The target is bacterial ribosome-binding factor A, a protein that helps the small ribosomal subunit mature.

Target sequence: MTTIRRGDRVGKQLQVELSRLVQREVKDPRVQSVTITRVEVTDDLREARVYFVPMAGIGDMERVAELEAGLRAASTFLQRKAGRNLRLRFTPKLSFRYDVGVANLVDMHDLMDGLNADEEVAESVTPSEPMTAPEATAGDDSEQEGQG

Starting minibinder, 66 residues: SSEEELKRLLEELRRIAEKSKRIMKYYEIVKRNVDEMIKAGGSPELARQYIEVNKEMIEKLNRMSQ

The site on the target takes in a helical stretch bearing M61, E62 and E68, a strand carrying R97 and Y98, and a helical surface running from V100 past L115. The binder meets it with helices 2 and 3 and the loop between them. Every structure and binding outcome here comes from prediction, not measurement. Each round modifies the incumbent, the best design so far.

## Round 1: M57F

Binder M57, in helix 3, has no steady contact with the target. When M57F is introduced, predicted binding weakens, and the starting design stays. The variant has no reliable placement, so the contacts offer no explanation.

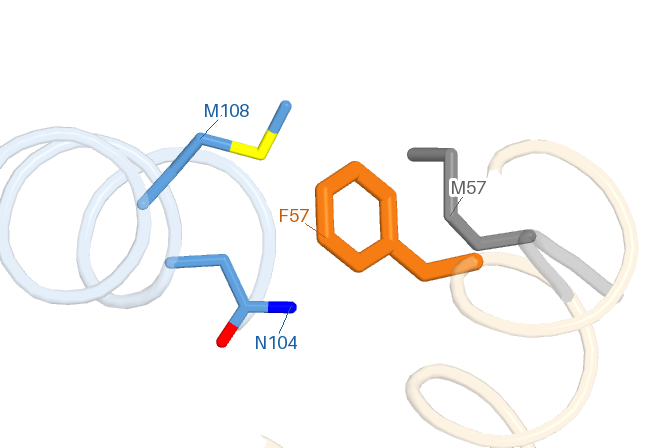
M57F near target N104 and M108, with the old side chain gray, the new one orange and target residues blue. In every panel, a dashed line is a polar contact in that particular model; the text follows the consensus of the predictions, so the two can differ.

## Round 2: K25Y

Binder K25, in helix 2, rests against target L115. With K25Y in place, the target is predicted to be engaged less well. No convincing complex emerges; perhaps a rigid ring cannot follow the surface as flexible lysine does.

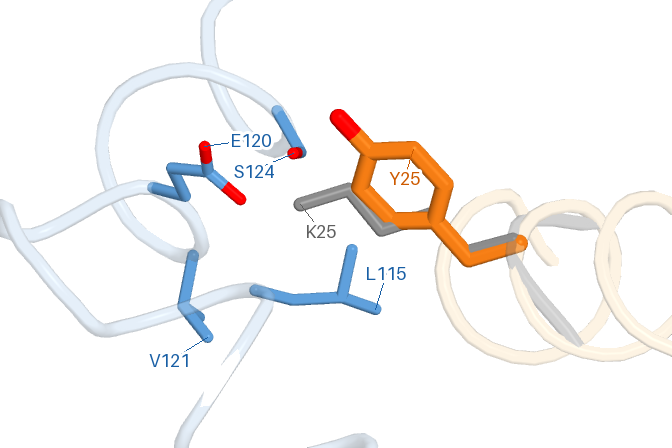
K25Y laid onto the earlier pose, with target L115, E120, V121 and S124.

## Round 3: N54F

Binder N54, in helix 3, hydrogen-bonds to target N104. N54F seems to hurt modelled binding, and the docking becomes uncertain. Phenylalanine cannot make that bond, and its bulk may also be hard to accommodate.

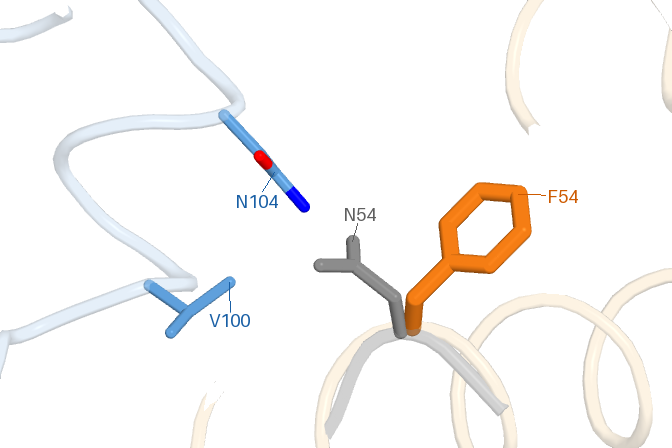
N54F laid onto the earlier pose, with target V100 and N104.

## Round 4: Y26I+L46G

Binder Y26, in helix 2, hydrogen-bonds to target N104 and touches M108, while L46, in helix 3, lies against target E68 and Y98. What follows from Y26I+L46G is a predicted impairment, with no well-defined complex. The lost hydroxyl, the lost leucine surface or glycine's loosening of the helix could each be responsible.

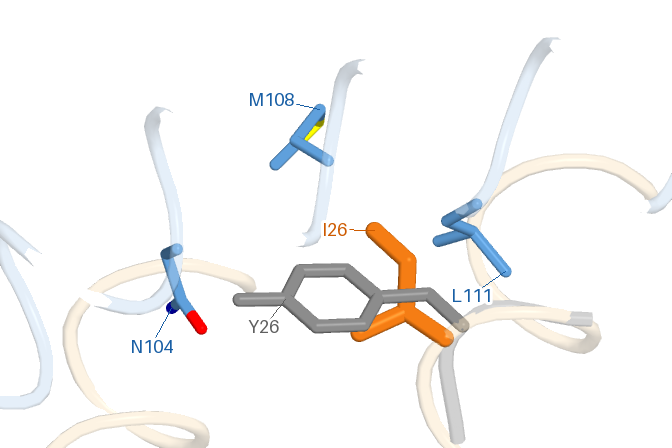
Y26I laid onto the earlier pose, with target N104, M108 and L111.

## Round 5: K60M

Binder K60, in helix 3, has no regular partner on the target. The K60M variant is predicted to bind about the same and is not kept. The pose shifts, but methionine finds no partner either, which probably explains the indifference.

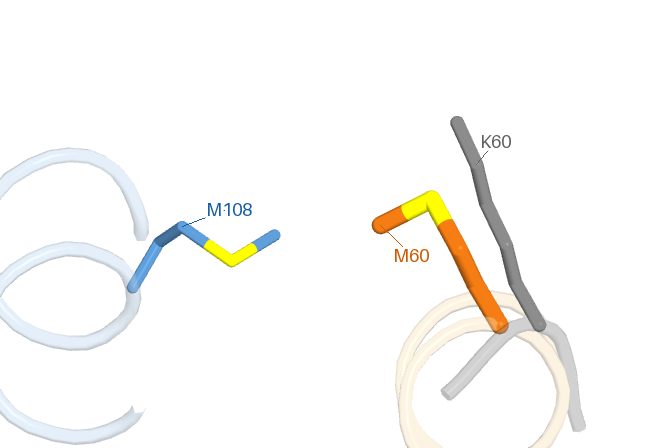
K60M with target M108, the old binder laid onto the new pose.

## Round 6: E36T

Binder E36, in helix 2, leans on target M61. When E36T is introduced, predicted binding improves, and this becomes the incumbent. Threonine touches both M61 and E62 of the target, although binder Y26 loses its bond to target N104. A compact, neutral side chain plausibly suits the methionine while removing a negative charge near E62.

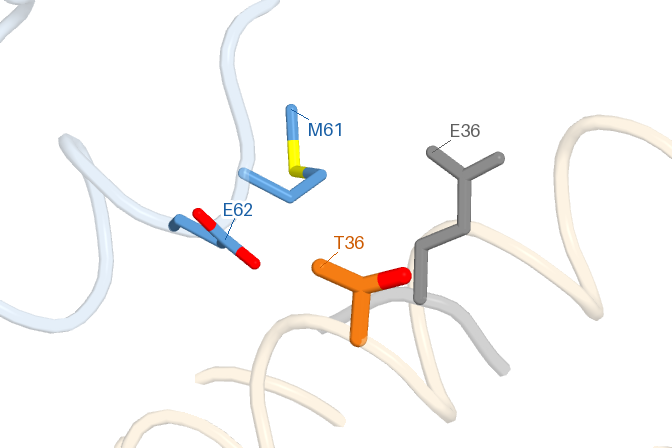
E36T with target M61 and E62.

## Round 7: L46F

Binder L46 now sits among target V64, E68 and Y98. With L46F in place, computed engagement is worse than the incumbent's. The binder no longer settles into a clear position, suggesting that a space suited to leucine does not take an aromatic ring.

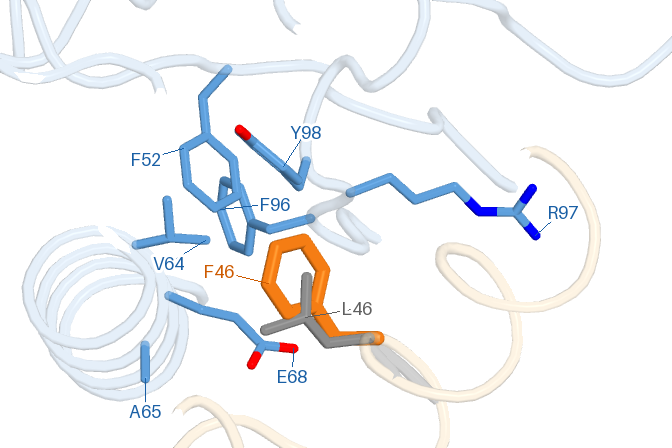
L46F laid onto the earlier pose, with target F52, V64, A65, E68, F96, R97 and Y98.

## Round 8: Q49N

Binder Q49, in helix 3, lies against target R97. Q49N seems to help predicted binding and joins E36T in the incumbent. The shorter amide still touches R97, but the pose shifts. Binder R22 reaches target G114, binder L61 meets target L111, and the hydrogen bond to target N104 passes from binder N54 to Y26. The gain may come from this reseating more than from the local contact.

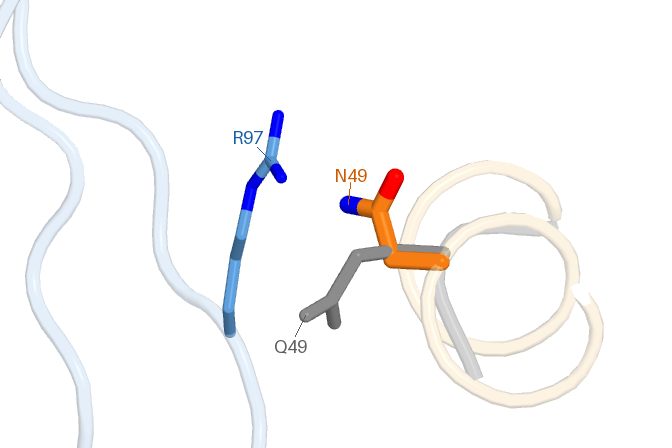
Q49N with target R97, the old binder laid onto the new pose.

## Round 9: E45D

Binder E45, in helix 3, makes no lasting target contact. Changing the binder by E45D has no net effect on computed binding, so the incumbent stands. Aspartate also stays clear of the target. The pose moves, parting binder R22 from target G114 and binder L61 from target L111 and L115, apparently at little cost.

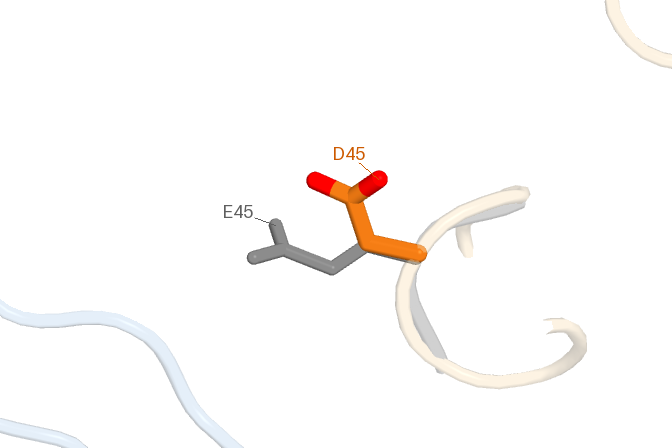
E45D, the old binder laid onto the new pose, with no target residue close enough to draw.

## Round 10: Y26A+L46E

Binder Y26 bonds to target N104 and touches L111, while binder L46 contacts target V64 and E68. The Y26A+L46E variant is predicted to bind far worse, and no credible complex forms. Alanine removes both ring and hydroxyl, and glutamate puts a charge beside nonpolar V64 and acidic E68. Either could be damaging, and the pairing leaves their shares unknown.

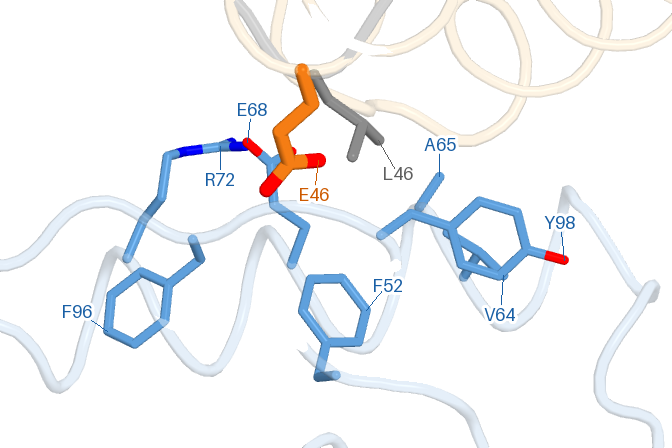
L46E laid onto the earlier pose, with target F52, V64, A65, E68, R72, F96 and Y98.

## Round 11: N33G+T36K

In helix 2, binder N33 and T36 both contact target M61, and T36 also meets target E62. When N33G+T36K is introduced, modelled binding weakens. Both new residues only graze those partners, and the pose shifts to bring binder Y50 against M61. A looser fit around the methionine is the likely cost, and any attraction between lysine and E62 seems not to repay it.

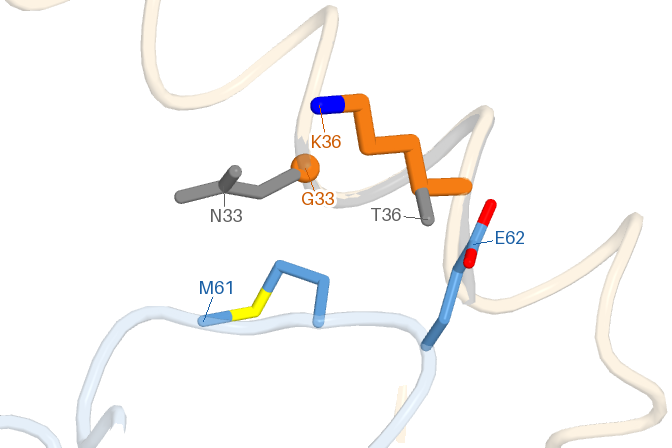
N33G+T36K with target M61 and E62, the old binder laid onto the new pose.

## Round 12: N33P

Binder N33 touches target M61 from within helix 2. With N33P in place, predicted engagement is far worse, and the binder cannot be placed with any certainty. Proline lacks the backbone NH that a helix needs, so it probably distorts the segment facing M61.

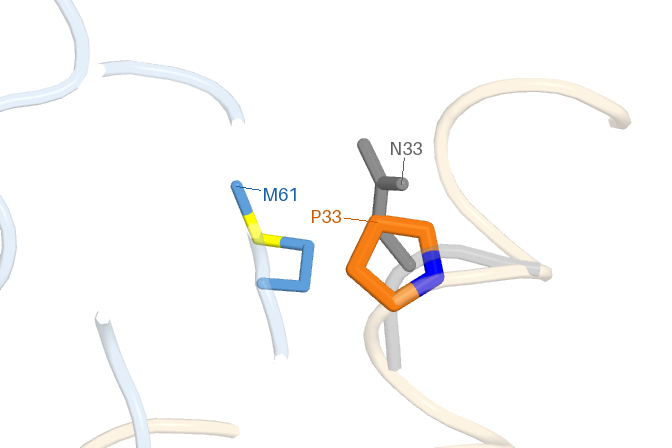
N33P laid onto the earlier pose, with target M61.

## Round 13: K21E

Binder K21, in helix 2, has no persistent target contact. K21E seems not to matter for predicted binding and is not carried forward. Glutamate likewise stays off the target, presumably why the charge reversal is tolerated. Elsewhere, binder N54 regains its bond to target N104, while binder R22 loses touch with target L115.

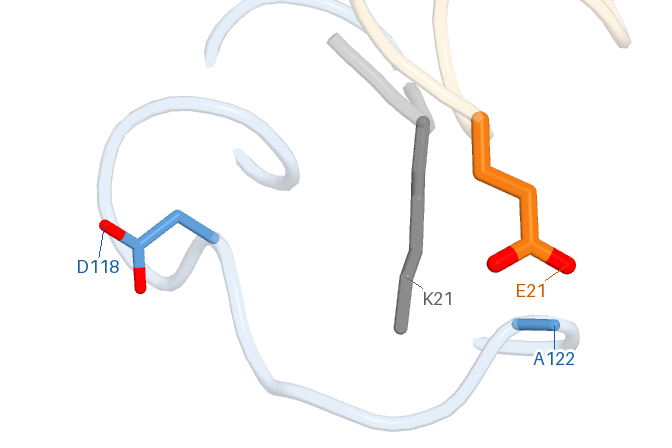
K21E with target D118 and A122.

## Round 14: T36D

Binder T36 lies against target M61 and E62. What follows from T36D is a large predicted impairment. Aspartate keeps only the M61 contact, and the shifted pose separates binder R22 from target G114 and binder L61 from target L115. Both acids tried here do worse than threonine, which points to repulsion from E62; shortness alone does not seem to be enough.

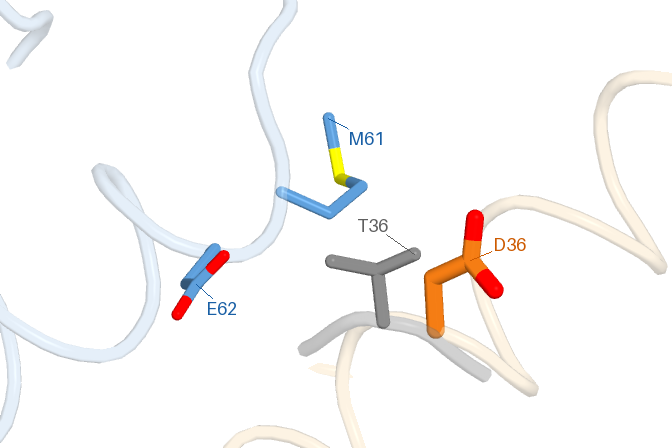
T36D with target M61 and E62.

## Round 15: Y50F

Binder Y50, in helix 3, rests on target Y98 and V100. The Y50F variant is expected to bind worse. Phenylalanine retains both contacts, though the pose shifts. The hydroxyl appears to matter, but the contacts do not show why.

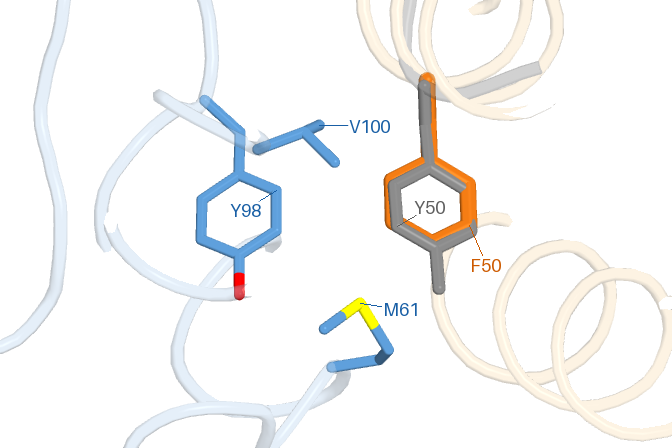
Y50F with target M61, Y98 and V100, the old binder laid onto the new pose.

## Round 16: V53A+M57F

A turn apart in helix 3, binder V53 touches target V100 and binder M57 now touches target M108. When V53A+M57F is introduced, predicted binding improves, and both enter the incumbent. Alanine keeps the V100 contact, phenylalanine spreads across target N104, M108 and L111, and binder R22 gains a salt bridge to target D118.

M57F alone does worse in round 1, so alanine may be making room for the ring. But E36T and Q49N have arrived since, and the pose has moved, so neither new substitution can take sole credit.

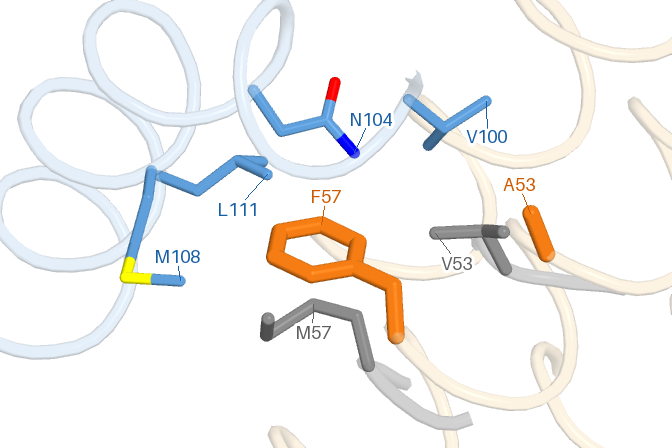
V53A+M57F with target V100, N104, M108 and L111.

## Round 17: Y50D

Binder Y50 still covers target Y98 and V100. With Y50D in place, modelled engagement is far worse, and the incumbent stays. Aspartate only brushes those residues, probably being too short and too polar to replace a ring on this largely nonpolar patch.

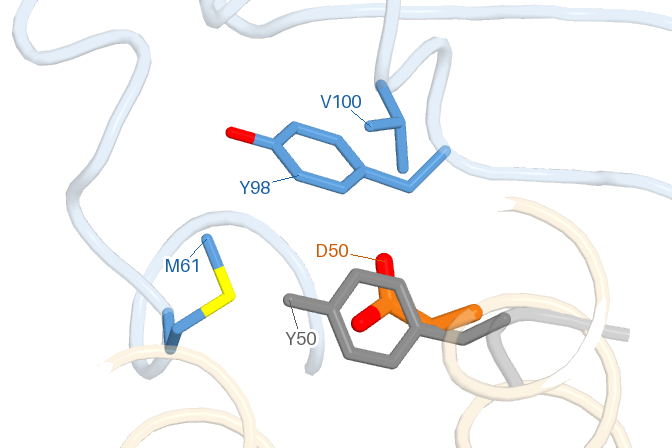
Y50D with target M61, Y98 and V100.

## The final design

The best design is that of round 16, carrying E36T+Q49N+V53A+M57F. It is predicted to bind far better than the start, through a well-defined interface.

Final sequence: SSEEELKRLLEELRRIAEKSKRIMKYYEIVKRNVDTMIKAGGSPELARNYIEANKEFIEKLNRMSQ

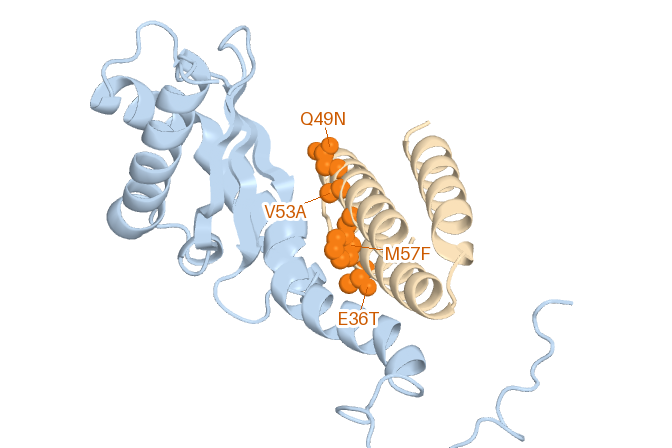
The whole final complex, with the target pale blue, the binder pale orange and side chains that differ from the start as orange spheres.

## What this target wants

Along binder helix 3, the predictions favor a carefully sized hydrophobic face: leucine at 46 against target V64 and E68, tyrosine at 50 over target Y98 and V100, and alanine at 53 together with phenylalanine at 57, whose ring reaches target N104, M108 and L111. Asparagine is preferred to glutamine at 49, beside target R97.

On helix 2, they favor N33 and a small, neutral threonine at 36, which gather around target M61 with binder M37. Binder Y26 hydrogen-bonds to target N104. Binder R22 pairs with target D118, and S43 in the binder's loop bonds to target E68, though neither position is tested directly.

The predictions disfavor acids at binder positions 36 and 50, proline at 33, aromatic replacements at 25, 46 and 54, and giving up Y26 and L46 together. The substitutions at 21, 45 and 60, which lack steady contacts, make little difference. And as M57F shows, a substitution disfavored in one setting can belong to a favored design once its neighbors and the pose have changed.